A glutamate on a surface loop stood out in this site on an ADF-H domain-containing protein from Zingiberales, because the starting antibody Fv hydrogen-bonded to it from both CDR-H1 and CDR-H3. All structures and effects on binding described here were computed, not measured.

Target sequence: MAFLRSSSNASSGMGVAEDCRDIFLELQRKKTHRYVIFKIDEKQKQVIVEKTGGATESYDDFLASLPENDCRYAVYDFDFVTEENCQKSKIFFIAWSPSISRIRAKMLYATSKDRFRREMDGVHYEIQATDPSEVDLEILRDRAH

Starting design: VH: QVQLQESGPGLVKPSETLSLTCTVSGFVDPYSSSHWVRQAPGKGLEWLGVIDYDEETNYNTPFTSRLTISVDTSKNQFSLKLSSVTAADTAVYYCARTYRFALAHWGQGTLVTVSS VL: EIVLTQSPDFQSVTPKEKVTITCRASQSVKKNLHWYQQKPDQSPKLLIKHATKLDSGIPSRFSGSGSGTDFTLTINSLEAEDAATYYCQQMEKYPLTFGQGTKLEIK

The two are predicted to dock like this:
Amino acid sequence: MAFLRSSSNASSGMGVAEDCRDIFLELQRKKTHRYVIFKIDEKQKQVIVEKTGGATESYDDFLASLPENDCRYAVYDFDFVTEENCQKSKIFFIAWSPSISRIRAKMLYATSKDRFRREMDGVHYEIQATDPSEVDLEILRDRAH
Amino acid sequence: QVQLQESGPGLVKPSETLSLTCTVSGFVDPYSSSHWVRQAPGKGLEWLGVIDYDEETNYNTPFTSRLTISVDTSKNQFSLKLSSVTAADTAVYYCARTYRFALAHWGQGTLVTVSS
Amino acid sequence: EIVLTQSPDFQSVTPKEKVTITCRASQSVKKNLHWYQQKPDQSPKLLIKHATKLDSGIPSRFSGSGSGTDFTLTINSLEAEDAATYYCQQMEKYPLTFGQGTKLEIK
């Protein structure tokens, strides 16, 4: 069953550039990045790092880095303080697929997601978003409670 | 901070091509899209089309055969061409750009009259 | 194509009163609905984005609510400068569409 699903799933065949894993580890372990934006490079047939956001960038800066009519993957390091005054972070994986994106792009990102997610070991939450209201800061805050 | 200004002829003869240019100045969001919207006298807003950051276009259904939107990044301009105009195309034409997923920046509009 | 129907088309209003304008979409636009104000002889101005978020610099007397197909713009304690035409607009699906507009006049 598993090998038949893999071969019959007709996955996109998109690989993952080595930089993607390395930059994710920097975000996760060194806390040097607030977020990372990833893009599928169809010429190289792999997911690549498009942009990194510095630790001092705001959530609004992150949202401004997402295209209105094209797909991306992103990770966001959400920092918060618990009721016990402990500093904590939760890493969100965001599959960004705006409703007005091209159908081909939406399909490519949907079929490439599971392969890419396997490289992002340590993500706490995943959000599938088609517009900014589905990734409002309040949504992340509520999930991280 | 972002400013948009429409330019082009205010009078166009029937059956000819209406041609307008929008000049963009100030800071430009790299993922912003550029839109044309028109408003016939006494009427509401009508979306014409868009050219997005990767130069892909989408046009409103009635205009798909007559409308061309293009961009000249070296001049920070985007343009509208509407062919085979009639009196029904008389309107104020606005250029607009998005910021944070909504049409936040608008030109002042330019009236184009289609008349012989 | 997604049709946006506003109500009312026209309303004569008294200063300091609460005004409510509705926008109904022919199919779900989720929260991808924006509100614009257009004063006479001026360009449209963005008021509210994504149904509920005030744009920067917009007075707090404006608020928006709704999701899916039913949306409301509210002006709490109307000011004379709010006399304008108001449009909803969806960005969920091409072609992008505007509502037909709601004109507010001061009594």
């Amino acid at each position: 069953m598993a090998f038949l699903r893999s071969s019959s799933n007709a996955s996109s065949g998109m690989g993952v550039a080595e930089d993607c894993r390395d930059i994710f580890l920097e975000l996760q372990r060194k806390k040097t990045h607030r977020y990372v934006i990833f893009k599928i490079d169809e010429k190289q047939k792999q997911v690549i790092v498009e942009k990194t956001g510095g630790a001092t960038e705001s959530y609004d800066d992150f949202l401004a880095s997402l295209p209105e009519n094209d797909c991306r993957y992103a990770v966001y390091d959400f920092d918060f303080v618990t009721e016990e005054n402990c500093q904590k972070s939760k890493i969100f994986f965001i599959a960004w697929s705006p409703s007005i994106s091209r159908i081909r792009a939406k399909m490519l990102y949907a079929t490439s997601k599971d392969r890419f997610r396997r490289e992002m070991d340590g993500v706490h939450y995943e959000i599938q978003a088609t517009d900014p209201s589905e990734v409002d800061l309040e949504i992340l805050r509520d999930r991280a409670h | 901070q972002v400013q948009l200004q429409e330019s082009g002829p205010g009078l166009v003869k029937p059956s000819e091509t209406l041609s307008l240019t929008c000049t963009v100045s100030g800071f430009v969001d790299p993922y912003s899209s550029s839109h044309w919207v028109r408003q016939a006298p006494g009427k509401g807003l009508e979306w014409l089309g868009v050219i997005d950051y990767d130069e892909e276009t989408n046009y409103n259904t009635p205009f798909t055969s007559r409308l061309t939107i293009s961009v000249d990044t070296s001049k920070n301009q985007f343009s509208l061409k509407l062919s085979s105009v009639t009196a029904a195309d008389t309107a104020v034409y606005y250029c607009a750009r998005t910021y944070r997923f909504a049409l936040a920046h608008w030109g002042q509009g330019t009236l184009v009259t289609v008349s012989s | 194509e997604i049709v946006l129907t506003q109500s009312p088309d026209f309303q004569s209003v008294t200063p300091k009163e609460k005004v409510t304008i509705t926008c109904r979409a022919s199919q779900s636009v989720k929260k991808n609905l924006h509100w614009y104000q257009q004063k006479p002889d001026q360009s449209p101005k963005l008021l509210i984005k994504h149904a509920t978020k005030l744009d920067s610099g917009i007075p707090s007397r404006f608020s928006g609510s709704g999701s899916g197909t039913d949306f409301t713009l509210t002006i709490n304690s109307l000011e004379a400068e709010d006399a304008a035409t108001y449009y909803c607009q969806q960005m969920e699906k091409y072609p992008l569409t505007f509502g037909q507009g709601t004109k507010l006049e001061i009594k």

Numbering runs sequentially along each chain rather than by an antibody scheme. Binder residues are marked VH or VL, and all others, including that glutamate, E68, belong to the target. Each round made a change to the current lead, initially the starting design, and was compared with it.

## Round 1: VH F101R

VH F101, in CDR-H3, lay against target L66, E68, W96 and P132 and made a backbone hydrogen bond to E68. Changing it to arginine was predicted to impair binding severely, so phenylalanine stayed. The variant could not be placed reliably, leaving its contacts unknown. A charged group was probably costly to bury beside tryptophan and proline, even with a glutamate nearby.

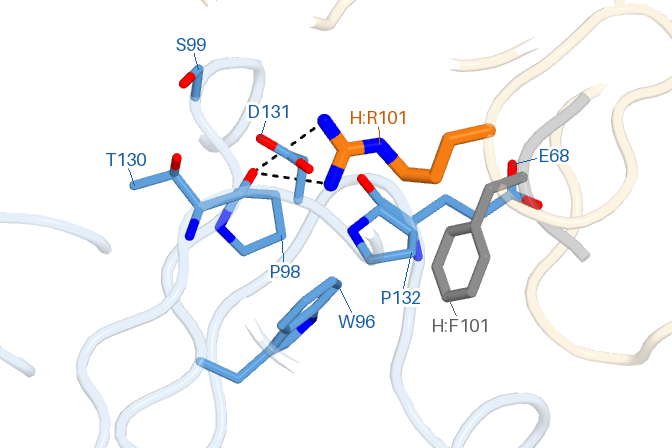
VH F101R near E68, W96 and P132, with the old side chain gray, the new one orange and target residues blue. Dashes in these pictures mark polar contacts in a single prediction; the text follows the consensus of the predictions, so the two can differ.

## Round 2: VH F101M

The same phenylalanine, beside target W96 and P132, next became methionine. The predicted effect was positive, and this variant became the current lead. Methionine kept the contacts with E68, W96 and P132 and exchanged L66 for target I100, while several contacts elsewhere shifted. A flexible, uncharged chain may have fitted this space more easily than a rigid ring.

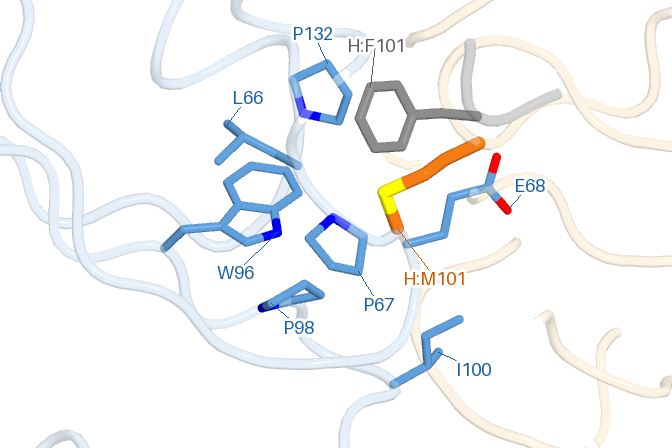
VH F101M among target L66, E68, W96, I100 and P132.

## Round 3: VL K31R

VL K31, in CDR-L1, only grazed target S133. Arginine left predicted binding essentially unchanged and was not kept. It brushed the same serine, apparently finding no partner for its larger charged group.

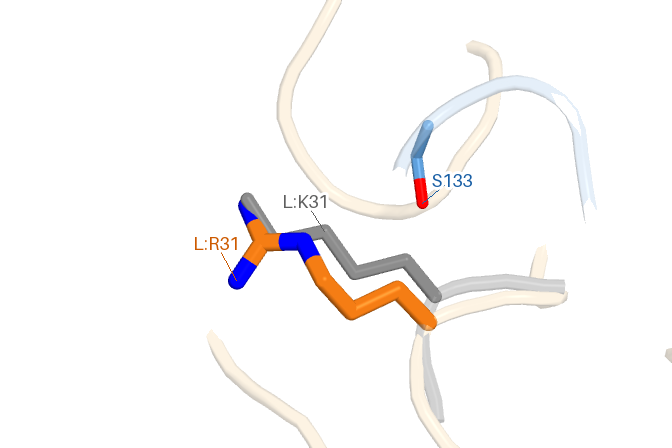
VL K31R beside target S133.

## Round 4: VH D54S

Serine replaced VH D54, a CDR-H2 aspartate close to the like charge of target D70. The predicted effect was neutral, and aspartate remained. Serine made no lasting contact, VH M101 lost its hydrogen bond to E68 and its contact with target I100, and VL K30 lost its bond to T130. These losses may have offset any relief from repulsion.

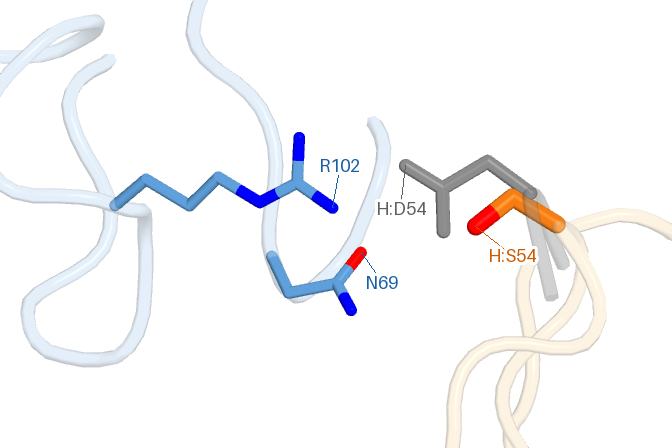
VH D54S with target N69 and R102.

## Round 5: VH R100I

VH R100, in CDR-H3, hydrogen-bonded to the backbone of target D60 and rested on L63 and A64. Isoleucine brought a predicted gain and was carried forward. It nestled against all of these helical residues and reached P132, suggesting that this patch suited a compact hydrophobic group better than a long charged one. New hydrogen bonds from VH Y31 to R72 and VH D54 to N69 may also have helped, as may the separation of VH D54 from D70.

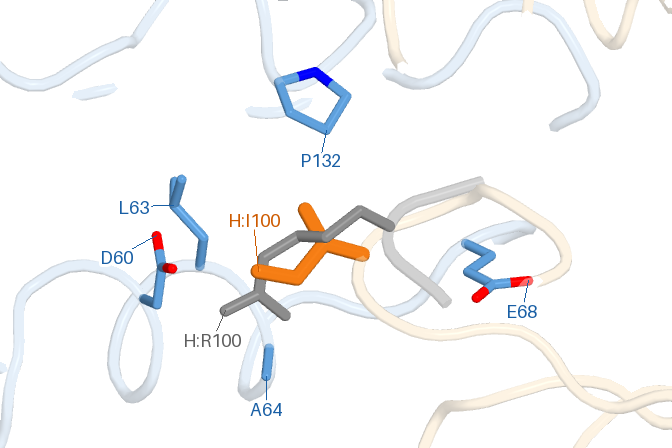
VH R100I among target D60, L63, A64 and P132.

## Round 6: VH Y31N

In CDR-H1, VH Y31 hydrogen-bonded to target E50 and R72 and lay along S65, L66 and P67. With asparagine there, predicted binding held level, so the current lead kept tyrosine. Asparagine touched S65 and bonded to the backbone of A64 and S65, perhaps compensating for the contacts of the missing ring.

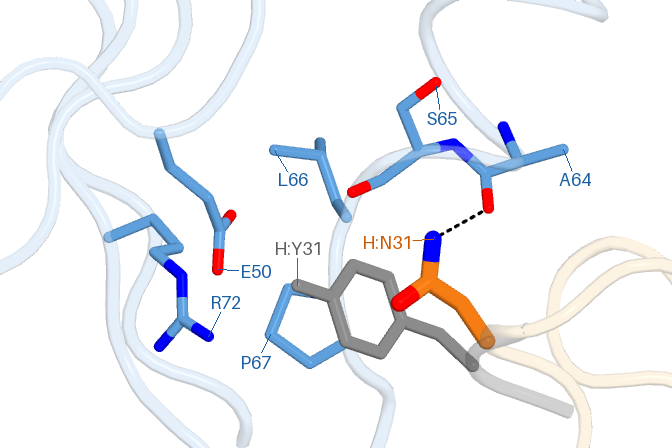
VH Y31N with target E50, A64, S65, P67 and R72.

## Round 7: VL L96F

VL L96, in CDR-L3, had no consistent contact with the target. Phenylalanine was predicted to improve binding and joined the current lead. Its ring reached target I100, and covering that hydrophobic side chain probably outweighed the loss of the backbone hydrogen bond between VH M101 and E68.

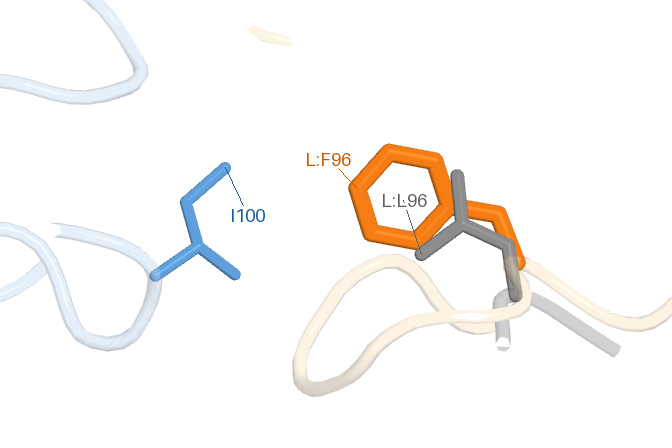
VL L96F beside target I100.

## Round 8: VL K53Y

Tyrosine took the place of VL K53, a CDR-L2 lysine that formed a salt bridge with target D136. The result was a predicted loss, and lysine stayed. Tyrosine still touched D136 and hydrogen-bonded to it, but a neutral hydroxyl was likely a poorer partner for the carboxylate than a positive charge.

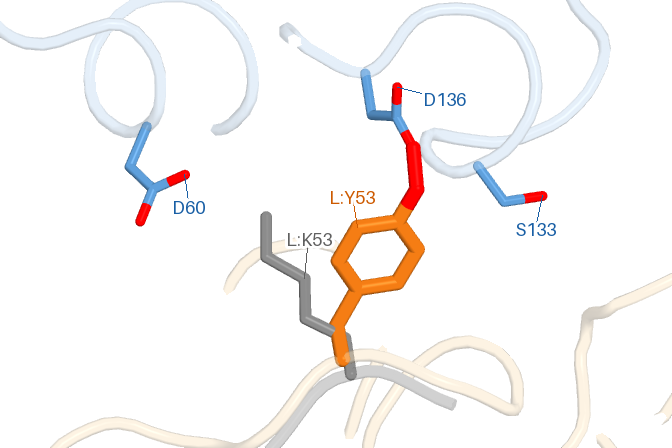
VL K53Y near target D60, S133 and D136.

## Round 9: VH M101A

VH M101, then in contact with target E68, W96 and P132, was cut back to alanine. Neither a gain nor a loss was predicted, and methionine was retained. Alanine gave up W96 but still met E68 and P132 and recovered the backbone hydrogen bond to E68, while VL N32 lost hold of D131. Taken with the earlier variants, this suggested that the position needed little bulk and disfavored a long, positively charged chain.

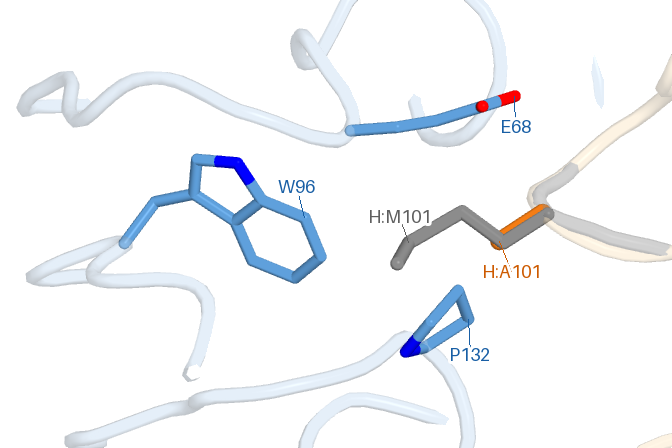
VH M101A with target E68, W96 and P132.

## Round 10: VH E56D

VH E56, in CDR-H2, made a hydrogen bond to target N69 and a salt bridge with R102. Shortening it to aspartate made no clear difference to predicted binding, and the change was dropped. The bond to N69 disappeared while the salt bridge survived, so the charge pairing may have been the more important interaction.

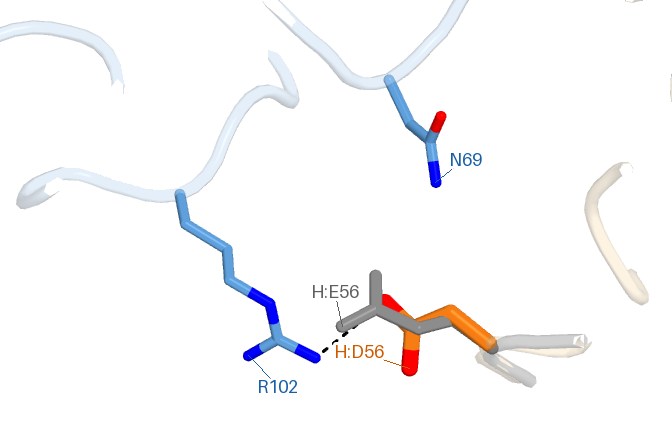
VH E56D beside target N69 and R102.

## Round 11: VL Y94T

The ring of VL Y94, in CDR-L3, leaned on target I100. Changing it to threonine had a negative predicted effect, so the current lead stood. Threonine made no stable contact, presumably because it was too short to reach. As in round 7, an aromatic ring appeared useful for covering this isoleucine.

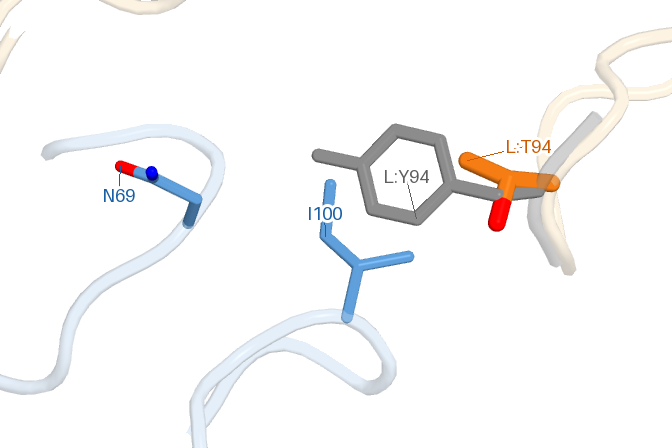
VL Y94T near target N69 and I100.

## Round 12: VH I100L

VH I100, seated against target D60, L63, A64 and P132, became its isomer leucine. Predicted binding stayed about the same, and isoleucine was kept. Leucine held the helical contacts but let go of P132. Hydrophobic character seemed to matter more here than the exact branching.

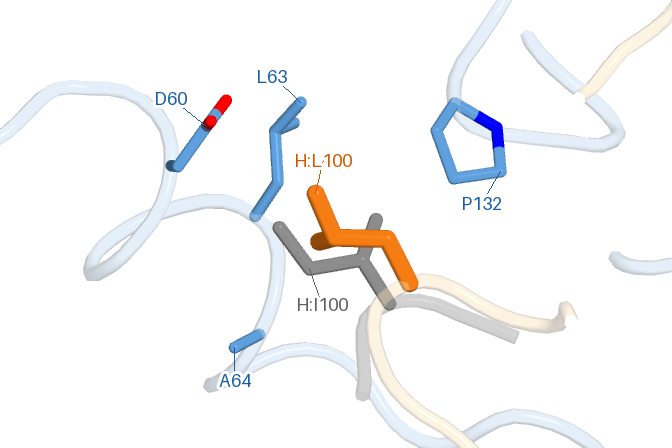
VH I100L among target D60, L63, A64 and P132.

## Round 13: VL K30S

VL K30, in CDR-L1, hydrogen-bonded to target S99 and T130. A change to serine was predicted to impair binding and was set aside. Serine merely skimmed D131 and E134. Although VL E92 gained a backbone hydrogen bond to S99, the bonds from VL N32 to D131 and VH Y31 to R72 were lost. Lysine's reach, and perhaps its charge near this acidic stretch, probably accounted for the difference.

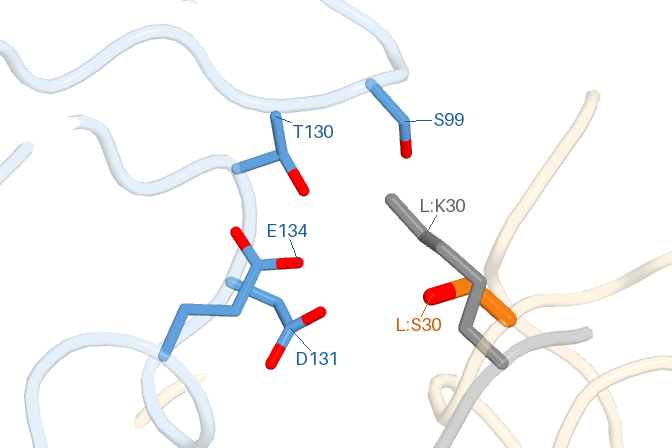
VL K30S with target S99, T130, D131 and E134.

## Round 14: VH P30K

Lysine replaced VH P30, a CDR-H1 proline with no persistent target contact. A predicted gain followed, making this the current lead. The lysine only just reached target E50, and VH Y53 lost its contact with P67, so the contacts did not explain the result. Longer-range attraction to E50 or a less constrained loop were possible reasons.

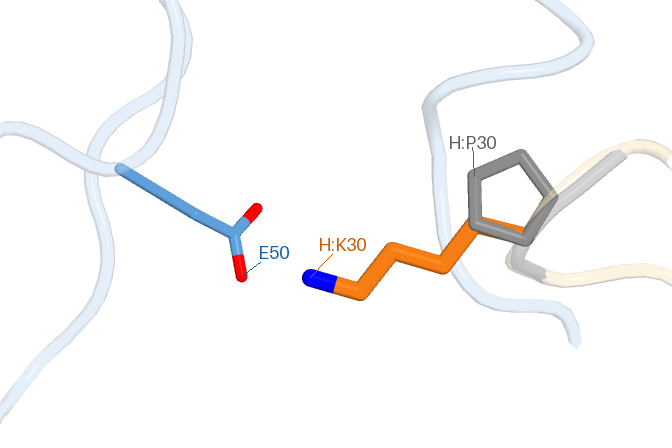
VH P30K near target E50.

## Round 15: VH E56D

Aspartate was tried again at VH E56, which still engaged target N69 and R102 in the current lead. The predicted effect was again neutral, and glutamate stayed. As before, aspartate kept only the salt bridge, suggesting that either acid could serve R102.

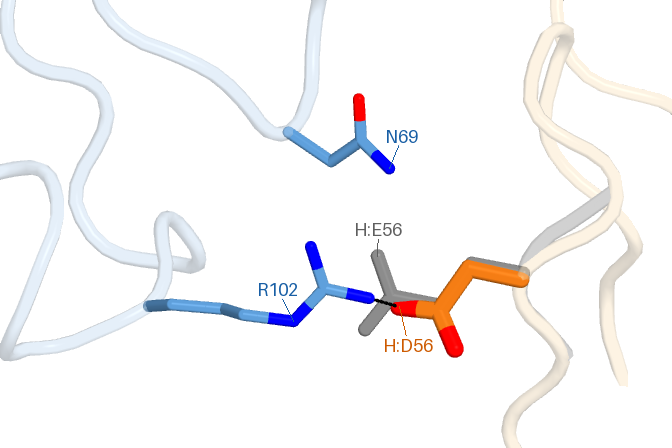
VH E56D with target N69 and R102.

## Round 16: VL N32D

VL N32, in CDR-L1, sat against target D131. Changing it to aspartate produced a predicted loss, so asparagine was retained. The contact persisted but now brought negative charges together. Because the side chains are nearly identical in shape, repulsion was the likely cause.

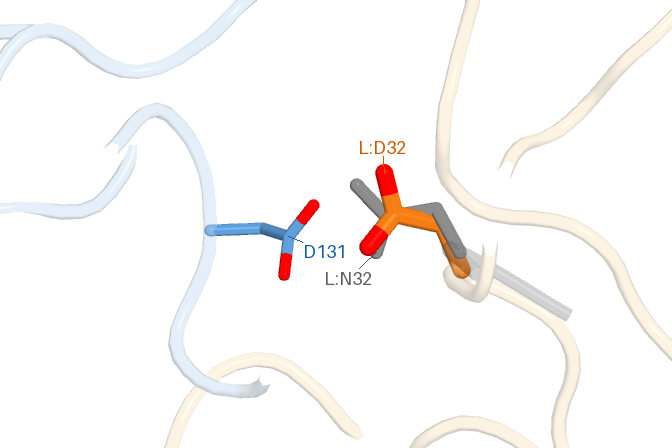
VL N32D beside target D131.

## The final design and what the target favored

The best design emerged from round 14 and combined VH P30K, VH R100I, VH F101M and VL L96F. Together they gave a large predicted gain over the start, with a confidently modelled interface.

Final design: VH: QVQLQESGPGLVKPSETLSLTCTVSGFVDKYSSSHWVRQAPGKGLEWLGVIDYDEETNYNTPFTSRLTISVDTSKNQFSLKLSSVTAADTAVYYCARTYIMALAHWGQGTLVTVSS VL: EIVLTQSPDFQSVTPKEKVTITCRASQSVKKNLHWYQQKPDQSPKLLIKHATKLDSGIPSRFSGSGSGTDFTLTINSLEAEDAATYYCQQMEKYPFTFGQGTKLEIK

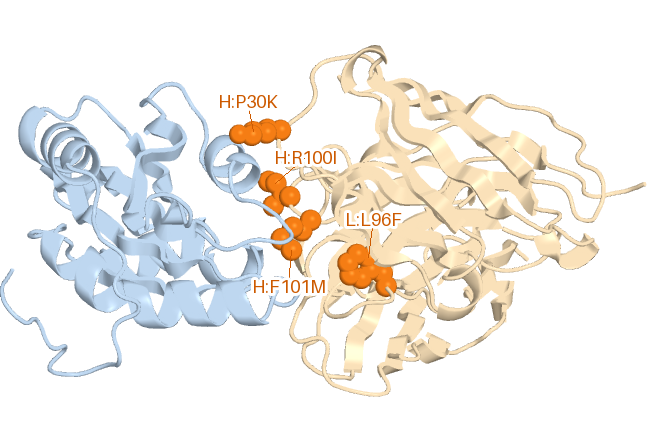
The whole final complex, with the target pale blue, the binder pale orange and side chains that differ from the start as orange spheres.

The predictions favored uncharged, hydrophobic side chains in CDR-H3: isoleucine or leucine at VH 100 against target L63 and A64, and methionine or even alanine at VH 101 beside E68 and P132. They also favored aromatic rings at VL 94 and VL 96 to cover target I100.

Around these patches, the preferred design had polar partners. VH S33 and VH T98 hydrogen-bonded to E68, though neither was varied. Lysine was favored at VL 53 for D136, at VL 30 for S99 and T130 and, for less clear reasons, at VH 30. Either acid at VH 56 paired with R102, and VH 31 accepted tyrosine or asparagine.

The predictions argued against arginine at VH 101, a negative charge at VL 32 facing D131, trading the VL 53 salt bridge for a neutral hydrogen bond, and shortening VL 30 or VL 94 until they no longer reached their partners.